The target was the ribonuclease P protein component from Candidatus Nealsonbacteria.

Target sequence: MLPKINRLKKKKDFEHVLKQGRGLKDGFLSLKFAQNGRDSTRFGFVVGRKVSSKAVIRNKIKRRLRELARVRLGEIKKGFDVVVVAGKGAGVENKEATATIFNHLIIKLLN

Starting minibinder sequence: EVEEWSEEDDRILWNLYEMFKKAAKAPPEERRRLMREIVRELKKLRGNEPVIEMFFAIVELIDEENGGDGGILYDLYEELEQ

Predicted structure:
């Protein structure tokens, strides 16, 4: 489970990522990130409705993305707010592809 | 292959978000007009799904954190699919 200190929640902070952040894409994942001036990196995860109309399915994929970030937290640079979006193609059957793509996307965020 | 967004894409995304904020606070008539403008701009982005998806993602996260019901998101998705 991703620690609370590493969770992005406030409207103001999402807006900062939108306005000031750099965007990356690979396959069915997109990522936007910006410096936040803190000692920790925080994540917000969204699974698009076009992936599944069922919230249970979207939450399962979202939990998968959170775990991918959690296991690599020690390798990730501190001080960033990051929004990760999964689009069409990120279905539950694509677990290995999701991990591969996620790991490619975060390379610019690694120490 | 990891691709970086252009500065133009980032600017378009922020402008879309600003229009959405304005629409969310507008009276019904002005809201409908602004929503049609948002959809028009989103349709110009056809093929740039990462930017479109990020727009909807940020709006959804903010709506959830502010106790929204997601209705305006549903309306935008419906309009975009037409």

All structures and all gains or losses in binding were computed predictions, and none was checked by experiment.

Trial 1 changed leucine 61 to histidine in the binder's third helix, and the design was predicted to bind more tightly. Histidine lay against the target's Phe14 and Val46, as leucine had. Nearby, binder Glu60 gained a hydrogen bond to the backbone of target Arg49, and binder Glu64 a salt bridge to target Arg58. These polar links may have outweighed some lost packing by binder Met54 and Ala57. This design became the current lead.

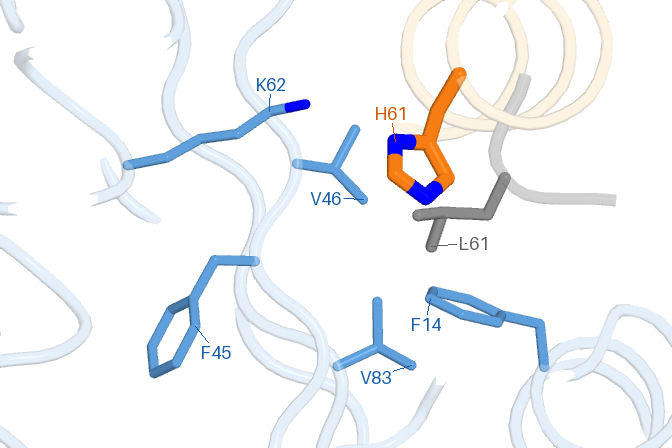
Leucine 61 (gray) to histidine (orange), with target Phe14, Phe45, Val46, Lys62 and Val83 in blue. Throughout, dashed lines are the polar contacts of just the one model drawn; the text counts only contacts that most of the models share.

Trial 2 combined aspartate 10 to methionine, isoleucine 58 to valine, isoleucine 72 to histidine and tyrosine 77 to arginine. It ranked lower than the current lead. In the first helix, Met10 touched target Arg22 but gave up the salt bridge to target Lys32, while Arg77 brought a positive charge near target Lys50. Either change could have hurt against so basic a surface, though neither was tested alone.

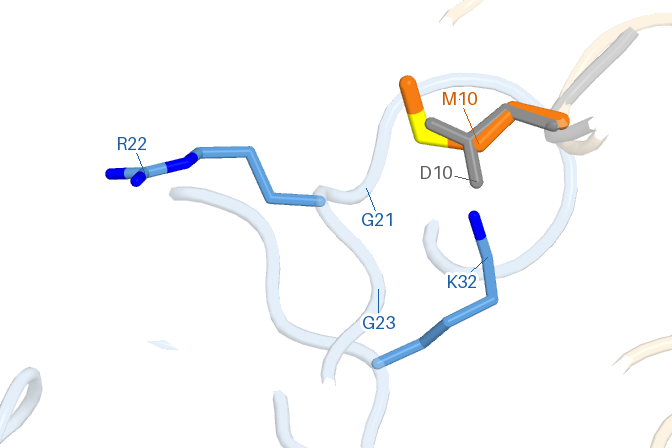
Aspartate 10 to methionine, with target Gly21, Arg22, Gly23 and Lys32.

In trial 3, glutamate 7 to asparagine left predicted binding about the same. Neither side chain at this first-helix position made a lasting contact with the target, and the substitution was not kept.

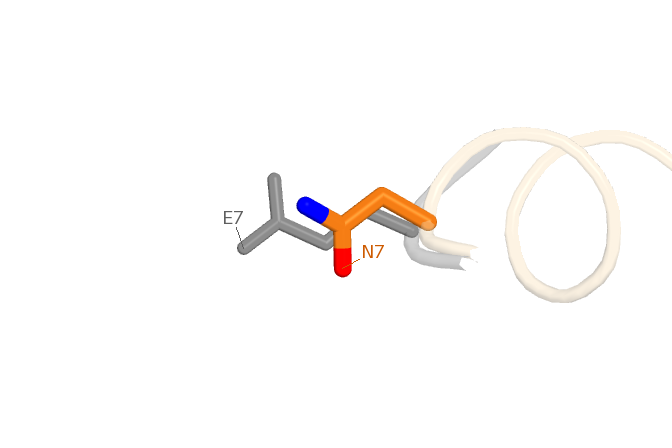
Glutamate 7 to asparagine, with no target residue near enough to draw.

Trial 4, glutamate 60 to lysine in the third helix, was predicted to weaken binding. Glutamate had rested against target Arg49 and hydrogen-bonded to its backbone. Lysine did neither and sat near the like charge of target Arg58, which lost its salt bridge to binder Glu64. This arginine-rich patch appeared to favor an acidic partner.

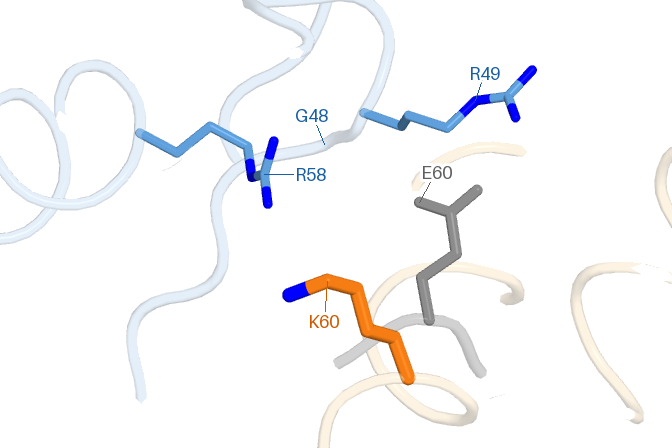
Glutamate 60 to lysine, beside target Gly48, Arg49 and Arg58.

Trial 5 changed glutamate 65 to methionine, with no appreciable effect on rank. The glutamate, on the third helix, had only grazed target Lys62, whereas methionine lay against target Lys10, Lys11 and Phe14. The added contact brought no predicted benefit, so the current lead stood.

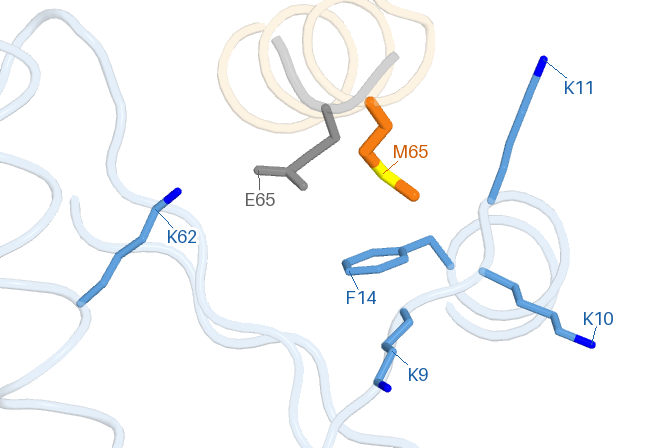
Glutamate 65 to methionine, with target Lys9, Lys10, Lys11, Phe14 and Lys62.

With proline 50 to glycine, trial 6 ranked level with the current lead and was not adopted. Proline, early in the third helix, had leaned on target Lys25, and glycine only brushed that residue and target Ser30. The proline's packing seemed dispensable here.

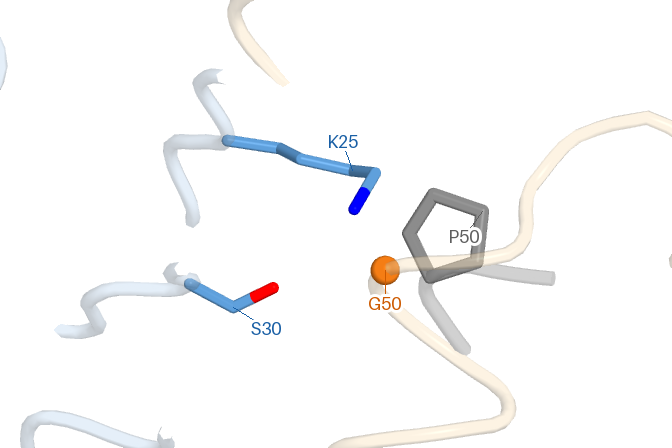
Proline 50 to glycine, near target Lys25 and Ser30.

Trial 7 brought together tryptophan 5 to phenylalanine, glutamate 53 to aspartate, isoleucine 58 to valine and tyrosine 74 to arginine. The set was predicted to strengthen binding. In the binder's N-terminal loop, Phe5 kept the backbone hydrogen bond to target Gly23 and the packing on target Gly23, Leu24 and Lys32, and also reached Lys25 and Ser30 on the same strands. Position 53 exchanged a salt bridge with target Lys25 for one with target Lys50, while binder Asn48 gained a hydrogen bond to that Lys25.

Binder Val58 still touched target Leu18, and position 74 stayed out of contact. A better-fitting ring and rearranged charge pairs were plausible causes, but no single substitution could be credited. All four were carried into the current lead.

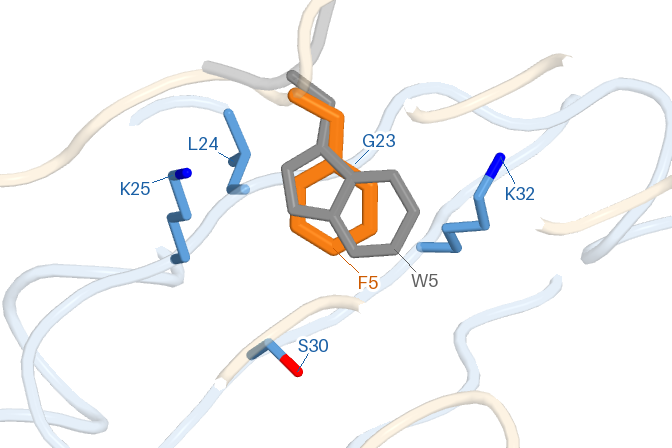
Tryptophan 5 to phenylalanine, with target Gly23, Leu24, Lys25, Ser30 and Lys32.

Trial 8 changed glutamate 3 to glutamine, tyrosine 17 to arginine, lysine 21 to proline and proline 50 to leucine, and the design was predicted to bind far more weakly. Arg17 formed a salt bridge with target Glu15, and Leu50 reached target Phe28 and Leu29. However, position 21 lost its own bridge to that glutamate, and binder Leu13 and Trp14 lost packing. Proline lacks the backbone hydrogen that a helix uses, so it may have distorted the first helix, although its effect was not isolated.

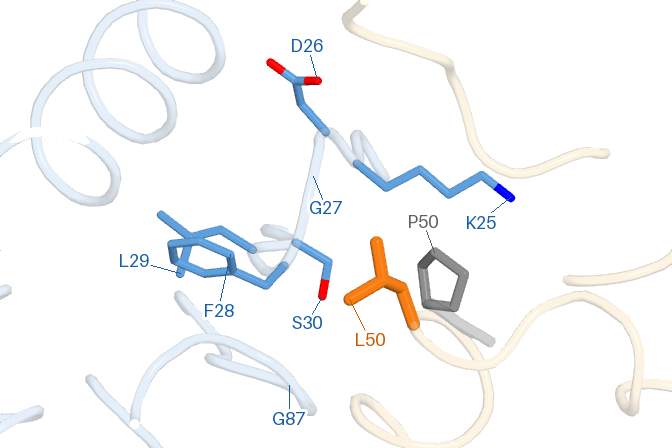
Proline 50 to leucine, with target residues including Lys25, Phe28 and Leu29.

In trial 9, glutamate 1 to glutamine, aspartate 10 to threonine, proline 50 to glycine and histidine 61 to alanine were together predicted to diminish binding. Thr10 could not keep the salt bridge to target Lys32, and the small Ala61 lost target Phe14 and scarcely reached Val46. These losses seemed likelier causes than Gly50, which had been neutral alone in an earlier lead.

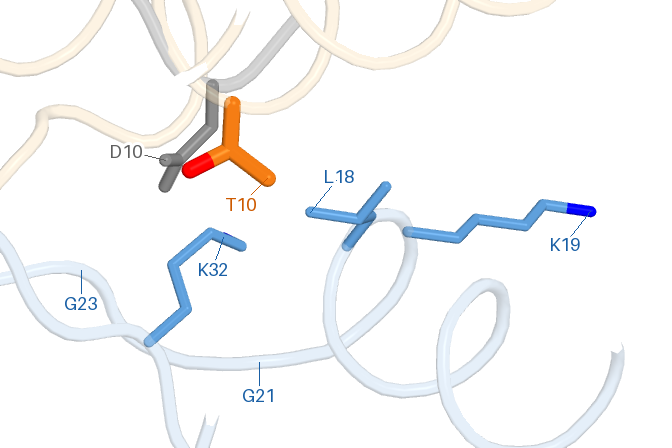
Aspartate 10 to threonine, with target Leu18, Lys19, Gly21, Gly23 and Lys32.

Trial 10, phenylalanine 5 to asparagine, ranked lower. The backbone hydrogen bond to target Gly23 survived, but the small polar side chain no longer covered target Leu24, Lys25, Ser30 or Lys32. Backbone pairing alone was apparently insufficient, and an aromatic ring lying across the strands suited this site better.

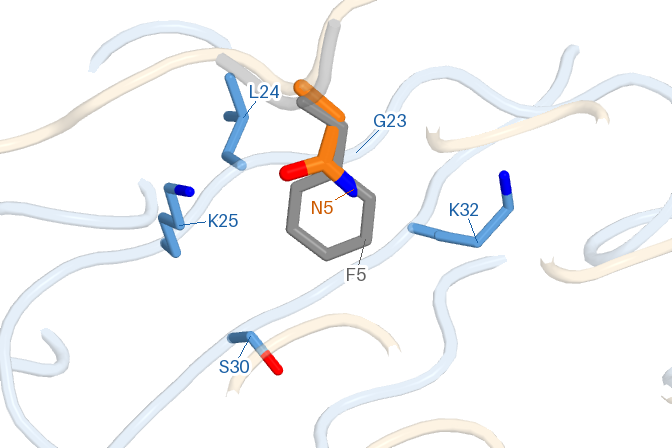
Phenylalanine 5 to asparagine, with target Gly23, Leu24, Lys25, Ser30 and Lys32.

Trial 11 combined glutamate 4 to lysine, tyrosine 17 to isoleucine, lysine 21 to glycine and asparagine 66 to leucine. Weaker binding was predicted. Lys4 forfeited a salt bridge to target Arg22 and approached the like charge of target Lys108. Target Glu15 lost both its hydrogen bond from position 17 and its salt bridge from position 21. New packing of Leu66 against target Lys11 evidently did not compensate.

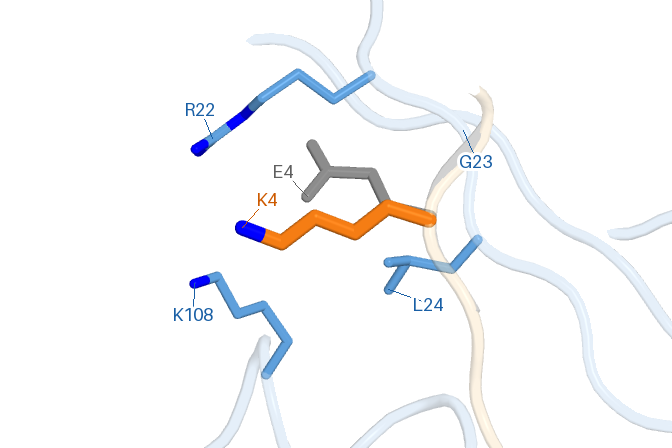
Glutamate 4 to lysine, with target Arg22, Gly23, Leu24 and Lys108.

Trial 12 changed asparagine 66 to glutamate in the third helix, and predicted binding was essentially unchanged. The glutamate formed a salt bridge with target Lys11, which asparagine had hardly reached. Meanwhile binder Glu60 lost its hydrogen bond to target Arg49, and binder Glu64 its bridge to target Arg58. Gains and losses may have cancelled, and the substitution was set aside.

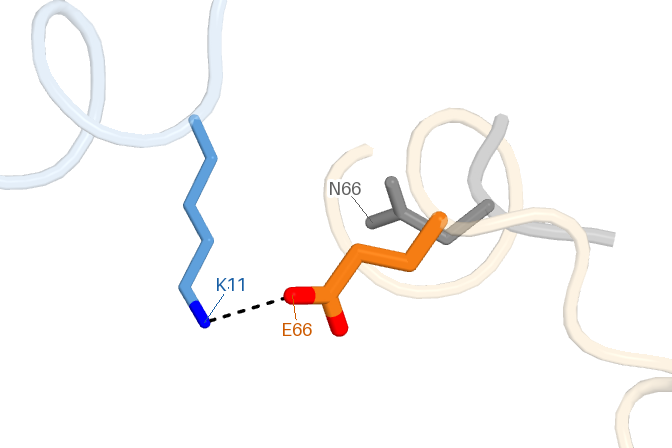
Asparagine 66 to glutamate, beside target Lys11.

Alanine 57 to arginine, in trial 13, was predicted to weaken binding. Alanine had sat against target Val46 from the middle of the third helix. Arginine lay against target Val85 instead, and binder Glu49 and Asp53 both lost their salt bridges to target Lys50. A long, charged side chain probably fitted poorly on this close, hydrophobic surface.

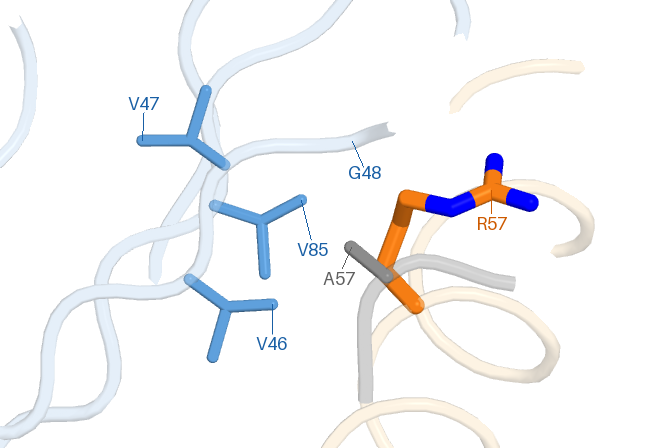
Alanine 57 to arginine, with target Val46, Val47, Gly48 and Val85.

Trial 14 changed glutamate 49 to isoleucine and ranked lower than the current lead. At the start of the third helix, the salt bridge to target Lys50 disappeared, and isoleucine found no stable contact in its place. Binder Leu13 and Met54 also slipped off target Leu18. The result suggested that this charge pair helped to seat the binder.

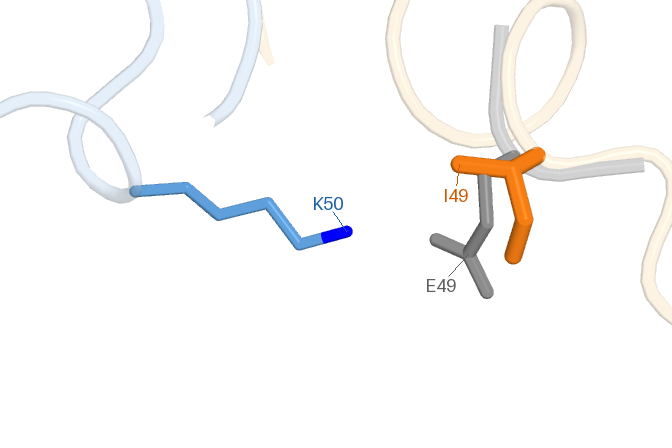
Glutamate 49 to isoleucine, near target Lys50.

In trial 15, glutamate 1 to histidine made little difference to predicted binding. It replaced a like-charge approach to target Asp26 with a backbone hydrogen bond to that residue. Such a change may count for little at a mobile chain end, and it was not retained.

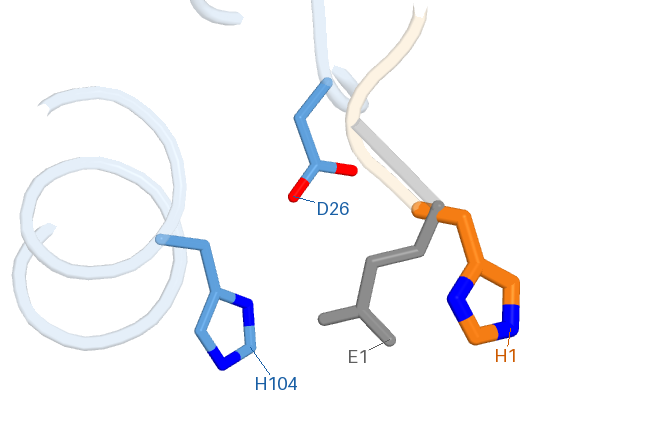
Glutamate 1 to histidine, with target Asp26 and His104.

Trial 16, glutamate 3 to aspartate, ranked about the same, leaving the current lead in place. Both loop residues rested on target Lys25 and paired with it backbone to backbone, a bond that depends little on side-chain length.

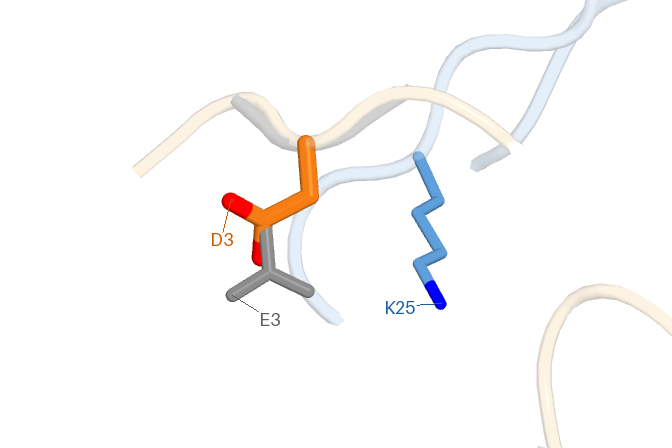
Glutamate 3 to aspartate, beside target Lys25.

Trial 17 changed glutamate 3 to histidine, lysine 21 to glutamate, glutamate 60 to valine and glutamate 64 to tryptophan. The combination was predicted to diminish binding. His3 preserved the backbone pairing, while Glu21 bridged to target Lys11 but faced the like charge of target Glu15. Val60 and Trp64 made no lasting contact, abandoning the links to target Arg49 and Arg58. That loss was a plausible contributor, in keeping with trial 4.

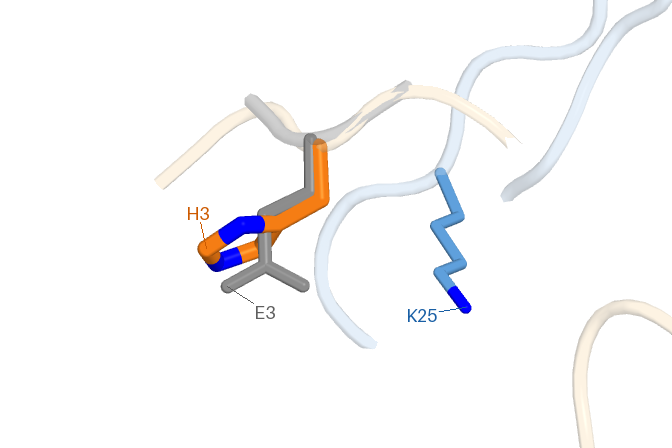
Glutamate 3 to histidine, beside target Lys25.

With leucine 73 to histidine in the fourth helix, the design in trial 18 was predicted to bind more weakly. Leucine had only skimmed target Arg49, and histidine had no regular partner, so direct contacts explained little. Binder Glu64 lost its salt bridge to that arginine, hinting at an indirect effect on the third helix.

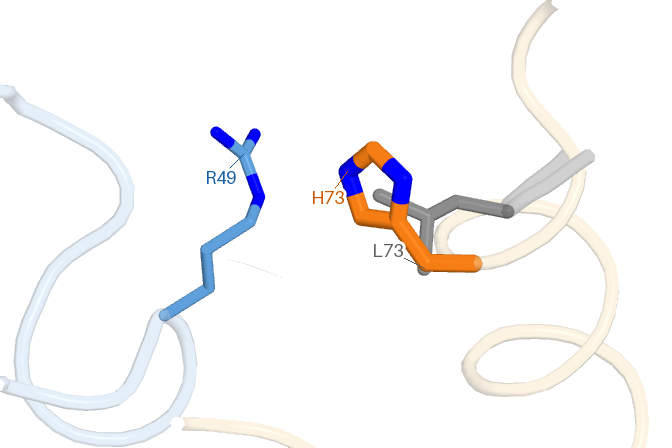
Leucine 73 to histidine, near target Arg49.

Trial 19 combined glutamate 1 to methionine, glutamate 3 to aspartate, glutamate 4 to arginine and glutamate 60 to tyrosine, and it ranked lower. Arg4 lost the salt bridge to target Arg22 and the packing on target Leu24, and came near target Lys108. Tyr60 still touched target Arg49 but without the hydrogen bond, and binder Asp53 and Glu64 each lost a salt bridge. Since Asp3 had been neutral alone and position 1 had tolerated histidine, positions 4 and 60 were the likelier causes.

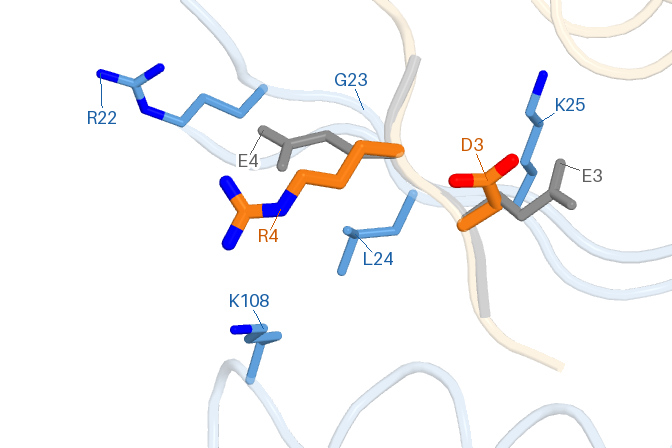
Glutamate 4 to arginine and glutamate 3 to aspartate, with target Arg22, Gly23, Leu24, Lys25 and Lys108.

The best design overall was that of trial 7, which was predicted to bind more tightly than the start. It carried leucine 61 to histidine along with tryptophan 5 to phenylalanine, glutamate 53 to aspartate, isoleucine 58 to valine and tyrosine 74 to arginine.

Final sequence: EVEEFSEEDDRILWNLYEMFKKAAKAPPEERRRLMREIVRELKKLRGNEPVIDMFFAVVEHIDEENGGDGGILRDLYEELEQ

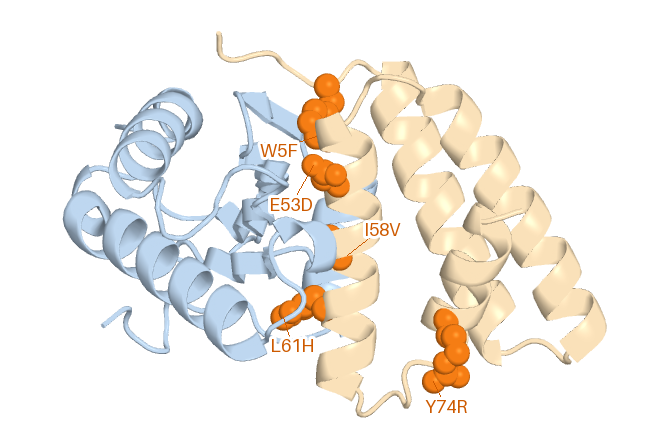
The final complex, with the target in pale blue, the binder in pale orange and the side chains that differ from the start as orange spheres.

The predictions favored a binder that surrounded a hydrophobic contact with well-placed acids. Single substitutions supported binder Glu49 opposite target Lys50 and binder Glu60 at target Arg49, with Asp53 and Glu64 of the binder joining the same basic region. Combined substitutions suggested, less firmly, keeping acids at positions 4 and 10 for target Arg22 and Lys32, and keeping binder Tyr17 and Lys21 for target Glu15. The preferred packing used an aromatic ring at position 5 on a backbone-paired loop, a small residue at 57, and histidine at 61 against target Phe14 and Val46. Binder Leu13, Trp14, Met54 and Val58 gathered around target Leu18.

The predictions disfavored positive charges near the target's basic patches, a small polar residue at 5, arginine at 57, histidine at 73 and, probably, proline within the first helix. The single substitutions tried at 1, 3, 7 and 50 were tolerated without gain, and extra contacts at 65 or 66 did not by themselves improve predicted binding.